User: How does a small helical binder cover a surface where exposed leucine, isoleucine and tyrosine side chains lie beside acidic and polar groups? The target is a jacalin-type lectin domain-containing protein from Paramecium, possibly just one domain of it, and the binder is a 71-residue minibinder.

Target: MEGKYLPIGKPQGDDFDDGMIDKISRVKIQYNKQNIVAIGIFYEQRQIYKCHNFCANSLSKFYFYVWEEEFVIEKDDYLQQVSGTYDGIYITSLQFVTYNGQSMHFKASCQGESFNIENYGDTFSSCSGSFDRNGLTSLAFKLMPLNWTDIERISNKILLLSYGHHYPQKYIPQFTQYLNYPLN

Starting binder: SKEEKERLKKEGRETQKERLYLVKQYKKLVKKIKKAKPGSEERKRLEKEKEKTFKAIEEKGERIKELKRMA

This is the structural model for those sequences.
Amino acid sequence: MEGKYLPIGKPQGDDFDDGMIDKISRVKIQYNKQNIVAIGIFYEQRQIYKCHNFCANSLSKFYFYVWEEEFVIEKDDYLQQVSGTYDGIYITSLQFVTYNGQSMHFKASCQGESFNIENYGDTFSSCSGSFDRNGLTSLAFKLMPLNWTDIERISNKILLLSYGHHYPQKYIPQFTQYLNYPLN
Amino acid sequence: SKEEKERLKKEGRETQKERLYLVKQYKKLVKKIKKAKPGSEERKRLEKEKEKTFKAIEEKGERIKELKRMA
Repeated sequence: MEGKYLPIGKPQGDDFDDGMIDKISRVKIQYNKQNIVAIGIFYEQRQIYKCHNFCANSLSKFYFYVWEEEFVIEKDDYLQQVSGTYDGIYITSLQFVTYNGQSMHFKASCQGESFNIENYGDTFSSCSGSFDRNGLTSLAFKLMPLNWTDIERISNKILLLSYGHHYPQKYIPQFTQYLNYPLN
Repeated sequence: SKEEKERLKKEGRETQKERLYLVKQYKKLVKKIKKAKPGSEERKRLEKEKEKTFKAIEEKGERIKELKRMA
């Protein structure tokens, strides 16, 4: 139910645990050619940003080229799917997808076995995991249940955008403005 | 009773999740239909599945309304 733990990988190196059930509204990822090396999570209600990387530890000095990208989740949207690849030691790619269909894929080496965690009626929260000097070694999220009003709104929006101009009248009134604008 | 209200709330939430799952499947079917060759048997099969899925979405919606009235 709420608080369910969904682990990827094996803990190794420095552990972290945000310990916070709240909407994730931003995900910031650093990665190099090989691995995911940092993850930052902004929690919406608490207005708290939690960032985890090996370089935050003053004990580590090493040279690597990293890319940094940020995925912003819209106010009326929630994370629905987390996927990626795991090579047996490191997470080597991550993809986040929202209920409204926004996505971002952070591709390091993409080596190893694929994983995919989807949920329906919940969202990801309370990020935890571990990393060493070479990258992210484990990752987990607790689930936060969406209230029924949000689930209904999300469901109806997806259905409206999928059905097109022949959508039954009883489902159209609250989304008429979306039908007058390009859907992308 | 308190136990019955809680049971109805649990069923309501599960029904909402089932409806959302069906809505996501409906979206996938729409995409597959757009890619299928017009007039093909595959497209005809997908159109039938899409209609079946939409009817299931409606049934779950009606059950949710019923559960709200009972709670």

Advisor: It has to bury nonpolar surface without leaving polar groups short of partners. All structures here are computer models, and the effects on binding are predicted from them, not measured.

The site is a target helix carrying W148, I151, E152, S155, N156, I158, L159, S162 and Y163, flanked by Y99, Y120 and D122. The binder meets it mainly with its first helix, from R13 to K27, while its second helix contributes F54, I57 and K68. Each mutant is built from and compared with the incumbent, the best design so far.

User: What does Y26F do in the binder's first helix?

Advisor: It is computed to be favorable, and this mutant becomes the incumbent. Either ring rests against target L159, S162 and Y163, and binder Q16 gains contact with target E152. Since the ring keeps its partners, the hydroxyl may have been costly to bury without a hydrogen bond in return.

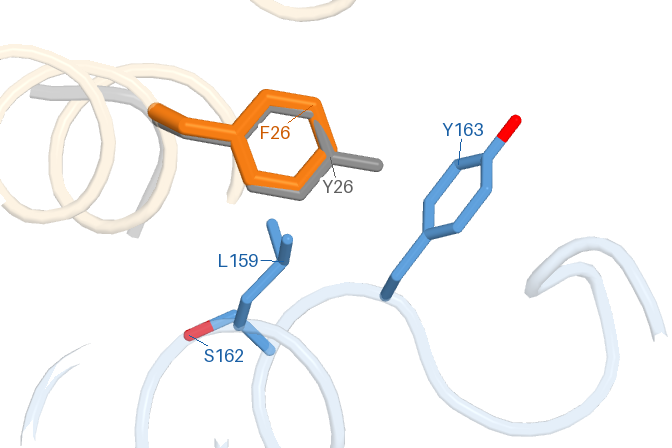
Y26F beside target L159, S162 and Y163, with the old side chain gray, the new one orange and target residues blue. Only one of the repeated predictions is pictured each time, with dashes for its possible hydrogen bonds; the text goes by what most predictions agree on, which may be fewer bonds.

User: What about L20M with K24P?

Advisor: The pair is computed to be strongly unfavorable. In the incumbent, L20 nestles among target Y99, Y120, I151 and S155, and K24 leans on Y120. The mutant cannot be placed reliably on the target. Proline lacks the backbone NH that a helix needs, making it the likelier cause, though the mutations are not separated.

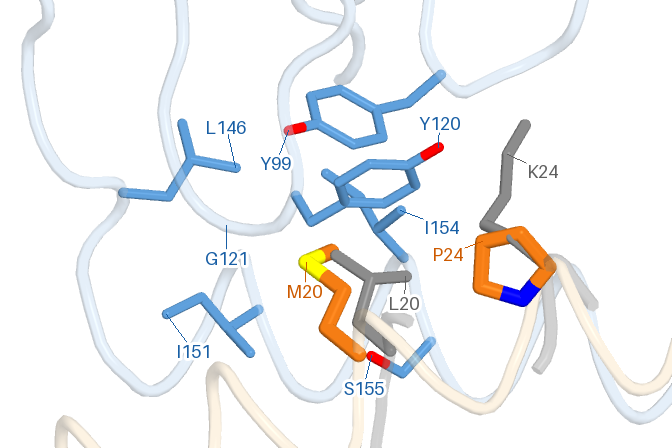
L20M and K24P with target Y99, Y120, I151 and S155.

User: And L20M with F26Y?

Advisor: This combination is computed to be unfavorable. M20 keeps leucine's partners and also reaches target I154, while Y26 keeps its ring contacts and binder Q16 loses target E152. Restoring the hydroxyl at 26 could explain the setback by itself, so methionine's own effect remains unclear.

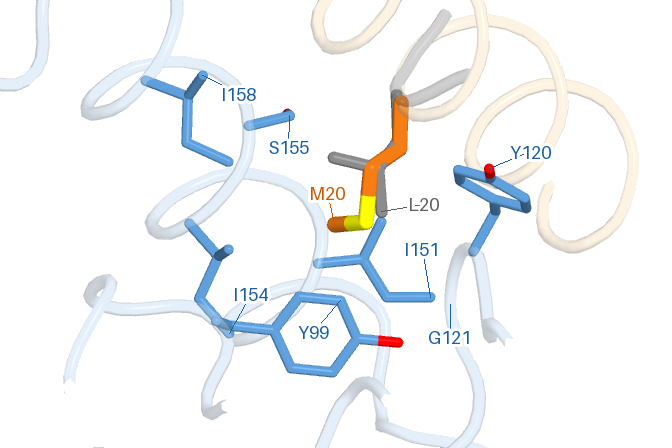
L20M among target Y99, Y120, I151, I154 and S155.

User: How does V23S fare alongside K68R, one in each helix?

Advisor: Together they are computed to be unfavorable. V23 sits against target S155, I158 and L159, whereas serine no longer meets S155. R68 preserves the salt bridge to target E152 but gives up lysine's contact with W148. Binder K24 picks up target I158, and binder F54 loses L159. Poorer nonpolar packing at either mutated site could be responsible.

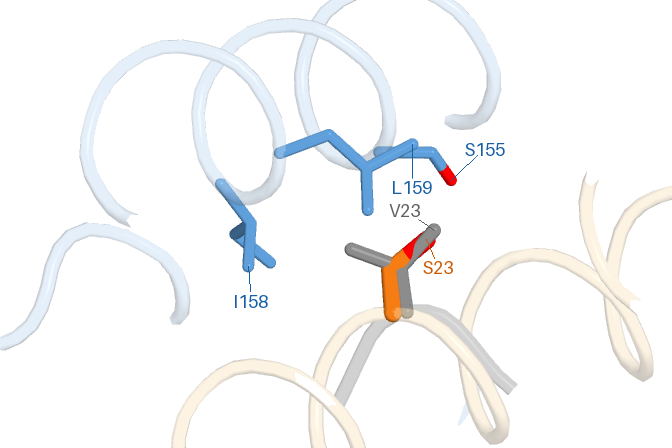
V23S against target S155, I158 and L159.

User: What happens with V23Q alone?

Advisor: The computed effect is unfavorable. Glutamine hydrogen-bonds to the side chain and backbone of target S155 but leaves L159. Nearby, binder Q16 gains hydrogen bonds and binder R19 trades target N156 for E152, while binder F26 and K27 lose target L159 and I158, respectively. New polar bonds apparently do not repay the lost packing on this greasy stretch of helix.

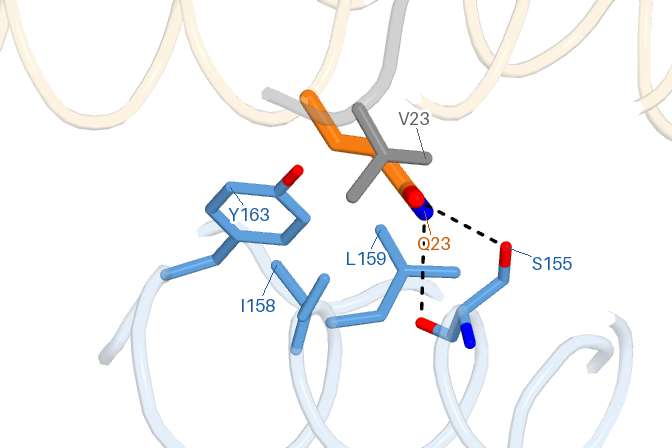
V23Q with target S155, I158, L159 and Y163.

User: What does K24F do at the neighboring position?

Advisor: K24F is computed to be favorable and joins F26 in the incumbent. Lysine touches only target Y120, while phenylalanine also reaches Q80, Y99 and I158. A broad, uncharged ring plausibly suits the space between the target's loop tyrosines and its helix. The gain comes even though binder Q16 loses contact with target E152.

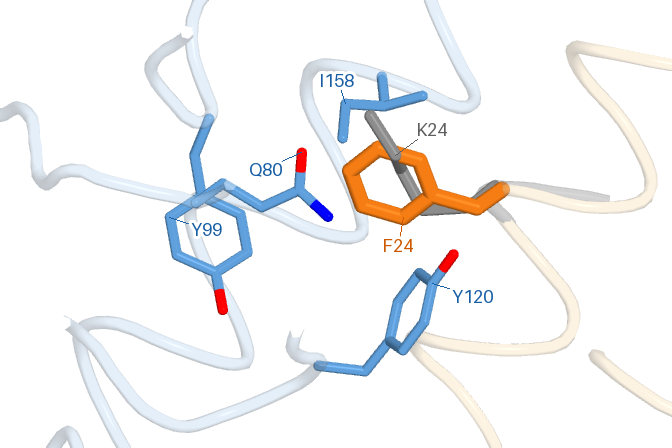
K24F among target Q80, Y99, Y120 and I158.

User: How about K28L with F54R?

Advisor: They are computed to be about neutral, so neither is kept. K28 only grazes target E118 and Y120, and leucine finds no lasting partner. In the second helix, position 54 exchanges packing against target L159, Y163 and P168 for a hydrogen bond to Y171. Binder R13 also engages target G121, D122 and P145, so gains and losses may cancel.

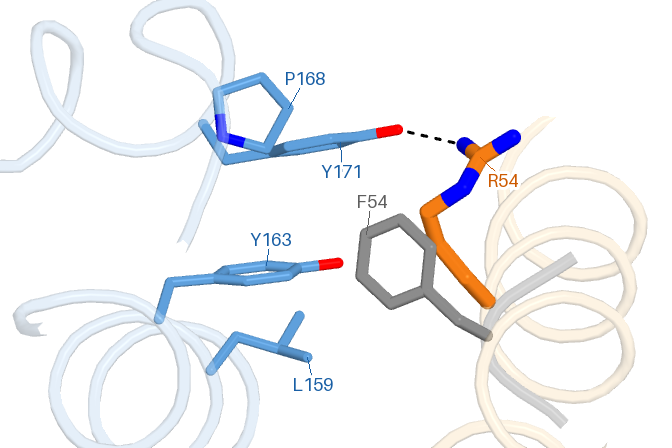
F54R near target L159, Y163, P168 and Y171.

User: And R19K, which keeps the positive charge?

Advisor: The computed result is essentially unchanged. In this incumbent, R19 just brushes target S155, N156 and L159, while lysine forms a salt bridge with E152. Binder R13, Q16 and K17 gain contacts too. Surface salt bridges often add little because water already solvates both charges well, which may apply here. R19 stays.

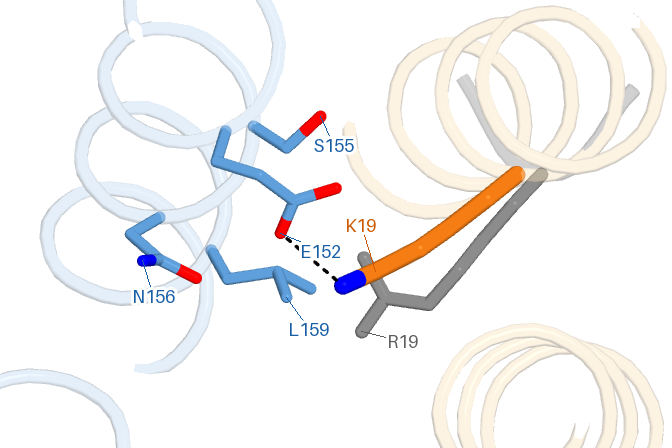
R19K beside target E152, S155, N156 and L159.

User: What follows from Y21E?

Advisor: It is computed to be roughly neutral and is not carried forward. Tyrosine and glutamate both lie against target Y120, which suggests that this contact does not need an aromatic ring.

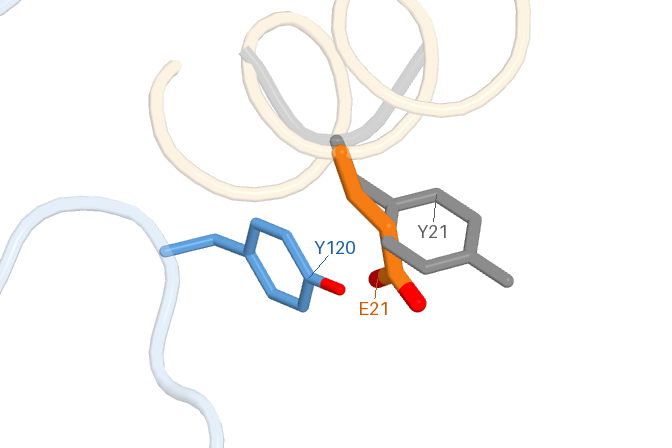
Y21E next to target Y120.

User: What about F26V?

Advisor: Valine is computed to make little difference, and F26 remains. The ring's contacts with target L159, S162 and Y163 disappear, valine makes no consistent replacement, and the binder shifts on the target. The lost contacts do not explain the even outcome, though the shift might compensate.

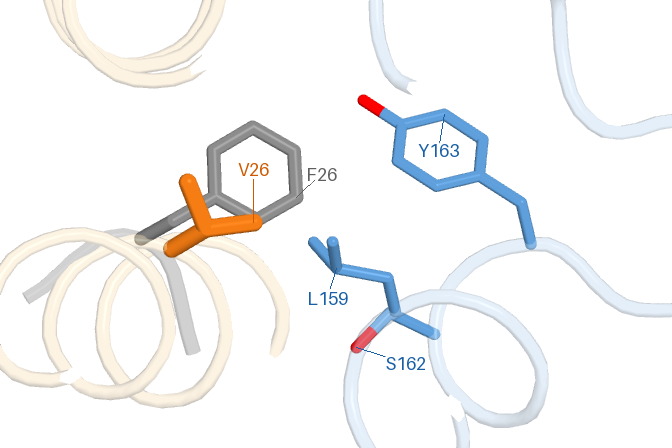
F26V with target L159, S162 and Y163.

User: How do F24Y and G61M do together?

Advisor: This mutant is computed to be favorable, and both mutations enter the incumbent. Y24 keeps phenylalanine's partners, target Q80, Y99, Y120 and I158. In the second helix, G61 has no regular target contact, while methionine lightly touches L159. Binder Q16 also regains target E152. The hydroxyl may suit the partly polar surroundings, or replacing glycine may steady the helix, but neither mutation can be credited alone.

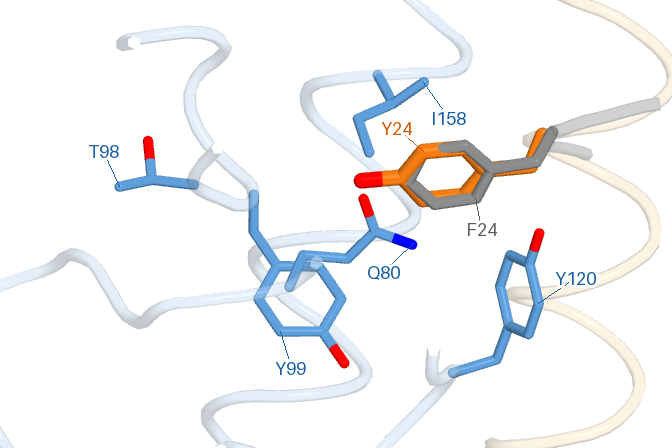
F24Y among target Q80, T98, Y99, Y120 and I158.

User: What is the effect of Q16K with K27E?

Advisor: It is computed to be unfavorable. Q16 lies against target I151 and E152 and hydrogen-bonds to the latter, whereas lysine moves to W148. Position 27 touches target I158 with either charge, and binder K68 loses its salt bridge to target E152. Disruption around E152 is a plausible cause, although the charge reversal at 27 may contribute.

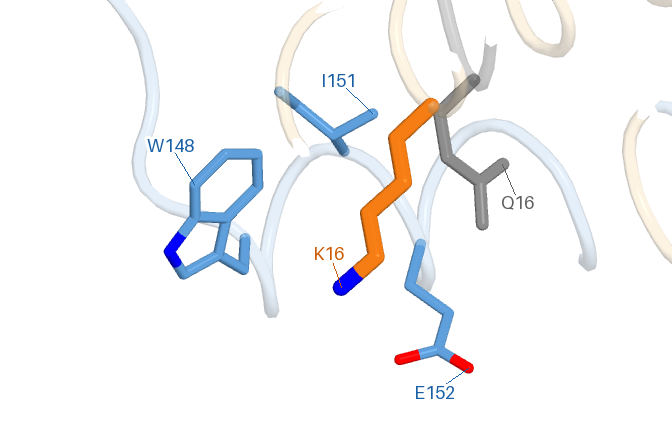
Q16K beside target W148, I151 and E152.

User: And K17Y in the first helix?

Advisor: The mutation is computed to be about neutral. Lysine touches target G121 and forms a salt bridge with D122. Tyrosine contacts both, hydrogen-bonds to D122 and reaches I151. However, binder L20 loses target I151 and binder Q16 loses E152, so contact seems mostly redistributed. The incumbent stands.

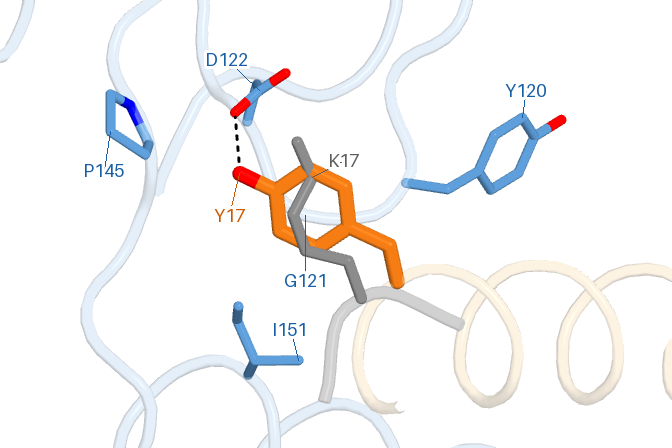
K17Y with target G121, D122 and I151.

User: What about K17F?

Advisor: Again, no appreciable change is computed, and K17 is retained. Phenylalanine gives up the salt bridge and spreads across target Y120, G121, D122 and I151. Ring packing and charge pairing appear to be worth about the same here.

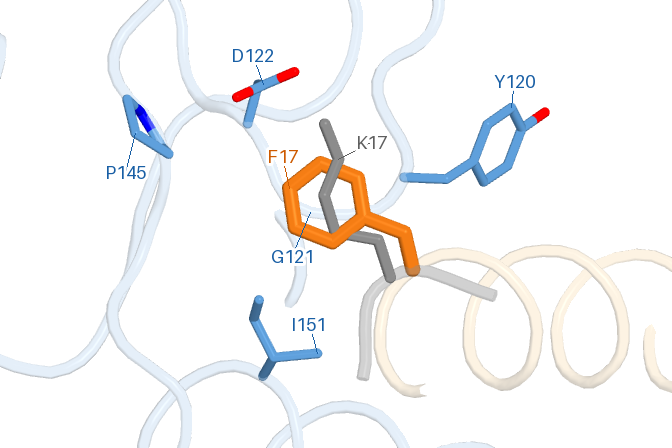
K17F against target Y120, G121, D122 and I151.

User: How does Q16K fare when paired with I57L?

Advisor: That pairing is computed to be strongly unfavorable. K16 touches target W148 and E152 but lacks glutamine's hydrogen bond and its contact with I151. I57 rests on target L159, which leucine only skims. Binder F54 also loses L159, and binder R19 loses its hydrogen bond to target N156. Both mutants containing Q16K fall behind, which casts suspicion on it without isolating it. Looser packing around L159 may deepen this loss.

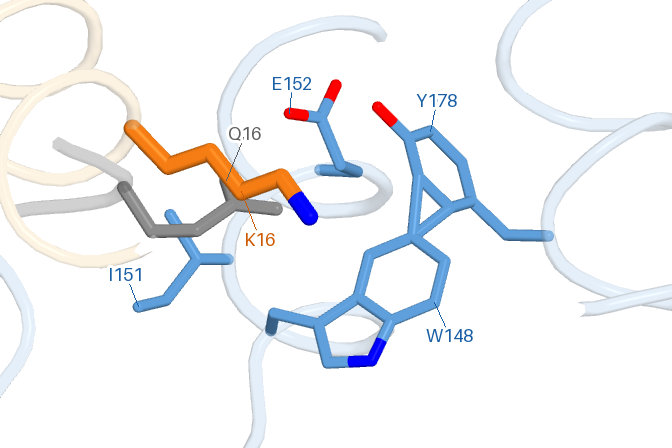
Q16K near target W148, I151, E152 and Y178.

User: What does Y24W do?

Advisor: Tryptophan is computed to be on a par with tyrosine, so Y24 stays. It meets the same target residues, Q80, Y99, Y120 and I158, while binder Q16 loses target I151. The site seems to accept a larger ring without rewarding it.

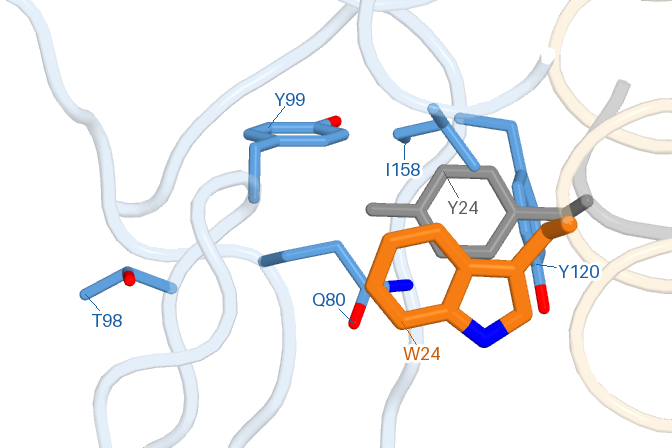
Y24W among target Q80, T98, Y99, Y120 and I158.

User: And F26G with E51A?

Advisor: An unfavorable effect is computed. Glycine gives up the ring's packing against target L159, S162 and Y163, and binder F54 loses L159 as well. Position 51, in the second helix, has no persistent target contact before or after. Because valine at 26 loses the same ring contacts without penalty, glycine's tendency to loosen helices may matter more, though E51A cannot be excluded.

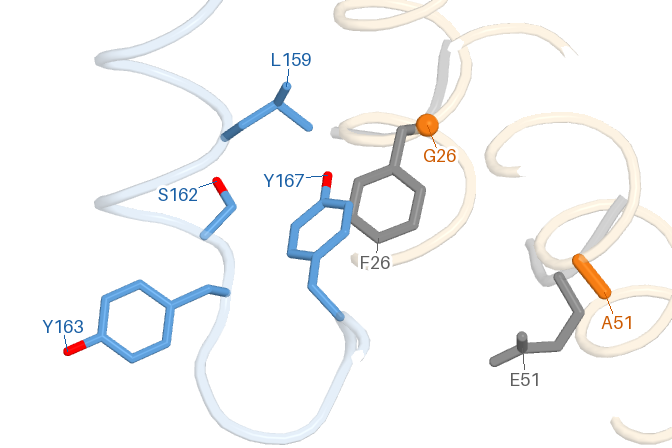
F26G and E51A with target L159, S162, Y163 and Y167.

User: Which design comes out best overall?

Advisor: It is the incumbent carrying K24Y, Y26F and G61M relative to the start. It is computed to be far more favorable than the starting binder, and its interface is predicted with confidence.

Final binder: SKEEKERLKKEGRETQKERLYLVYQFKKLVKKIKKAKPGSEERKRLEKEKEKTFKAIEEKMERIKELKRMA

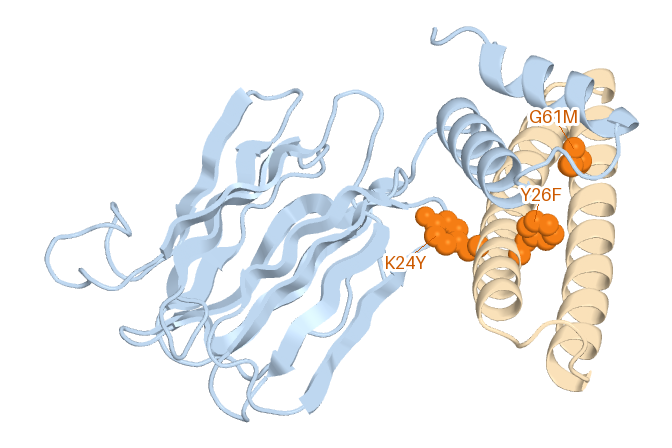
The whole final complex, with the target pale blue, the binder pale orange and side chains that differ from the start as orange spheres.

User: What does this target want from a binder?

Advisor: The predictions favor a nonpolar center with polar partners around it. Binder position 24 prefers an aromatic ring to lysine, spanning target Q80, Y99, Y120 and I158, with tyrosine and tryptophan about equal. At 26, phenylalanine is preferred to tyrosine, although valine is tolerated with a shifted fit. Compact, nonpolar V23 suits target I158 and L159. Binder L20 sits between the target's loop tyrosines and helix, while binder F54 and I57 cover target L159, though no single mutation tests them. M61 is supported only in combination with Y24.

Around that center, the modelled interface pairs binder Q16 and K68 with target E152, K17 with D122, R19 with N156, E58 with Y171, and R13 with the backbone of L146. Binder positions 17, 19 and 21 accept the replacements tried with little predicted change.

The predictions argue against polar side chains at 23. Less directly, since the evidence comes from paired mutations, they also argue against lysine at 16, proline or glycine on the first helix's binding face, and I57L beside target L159.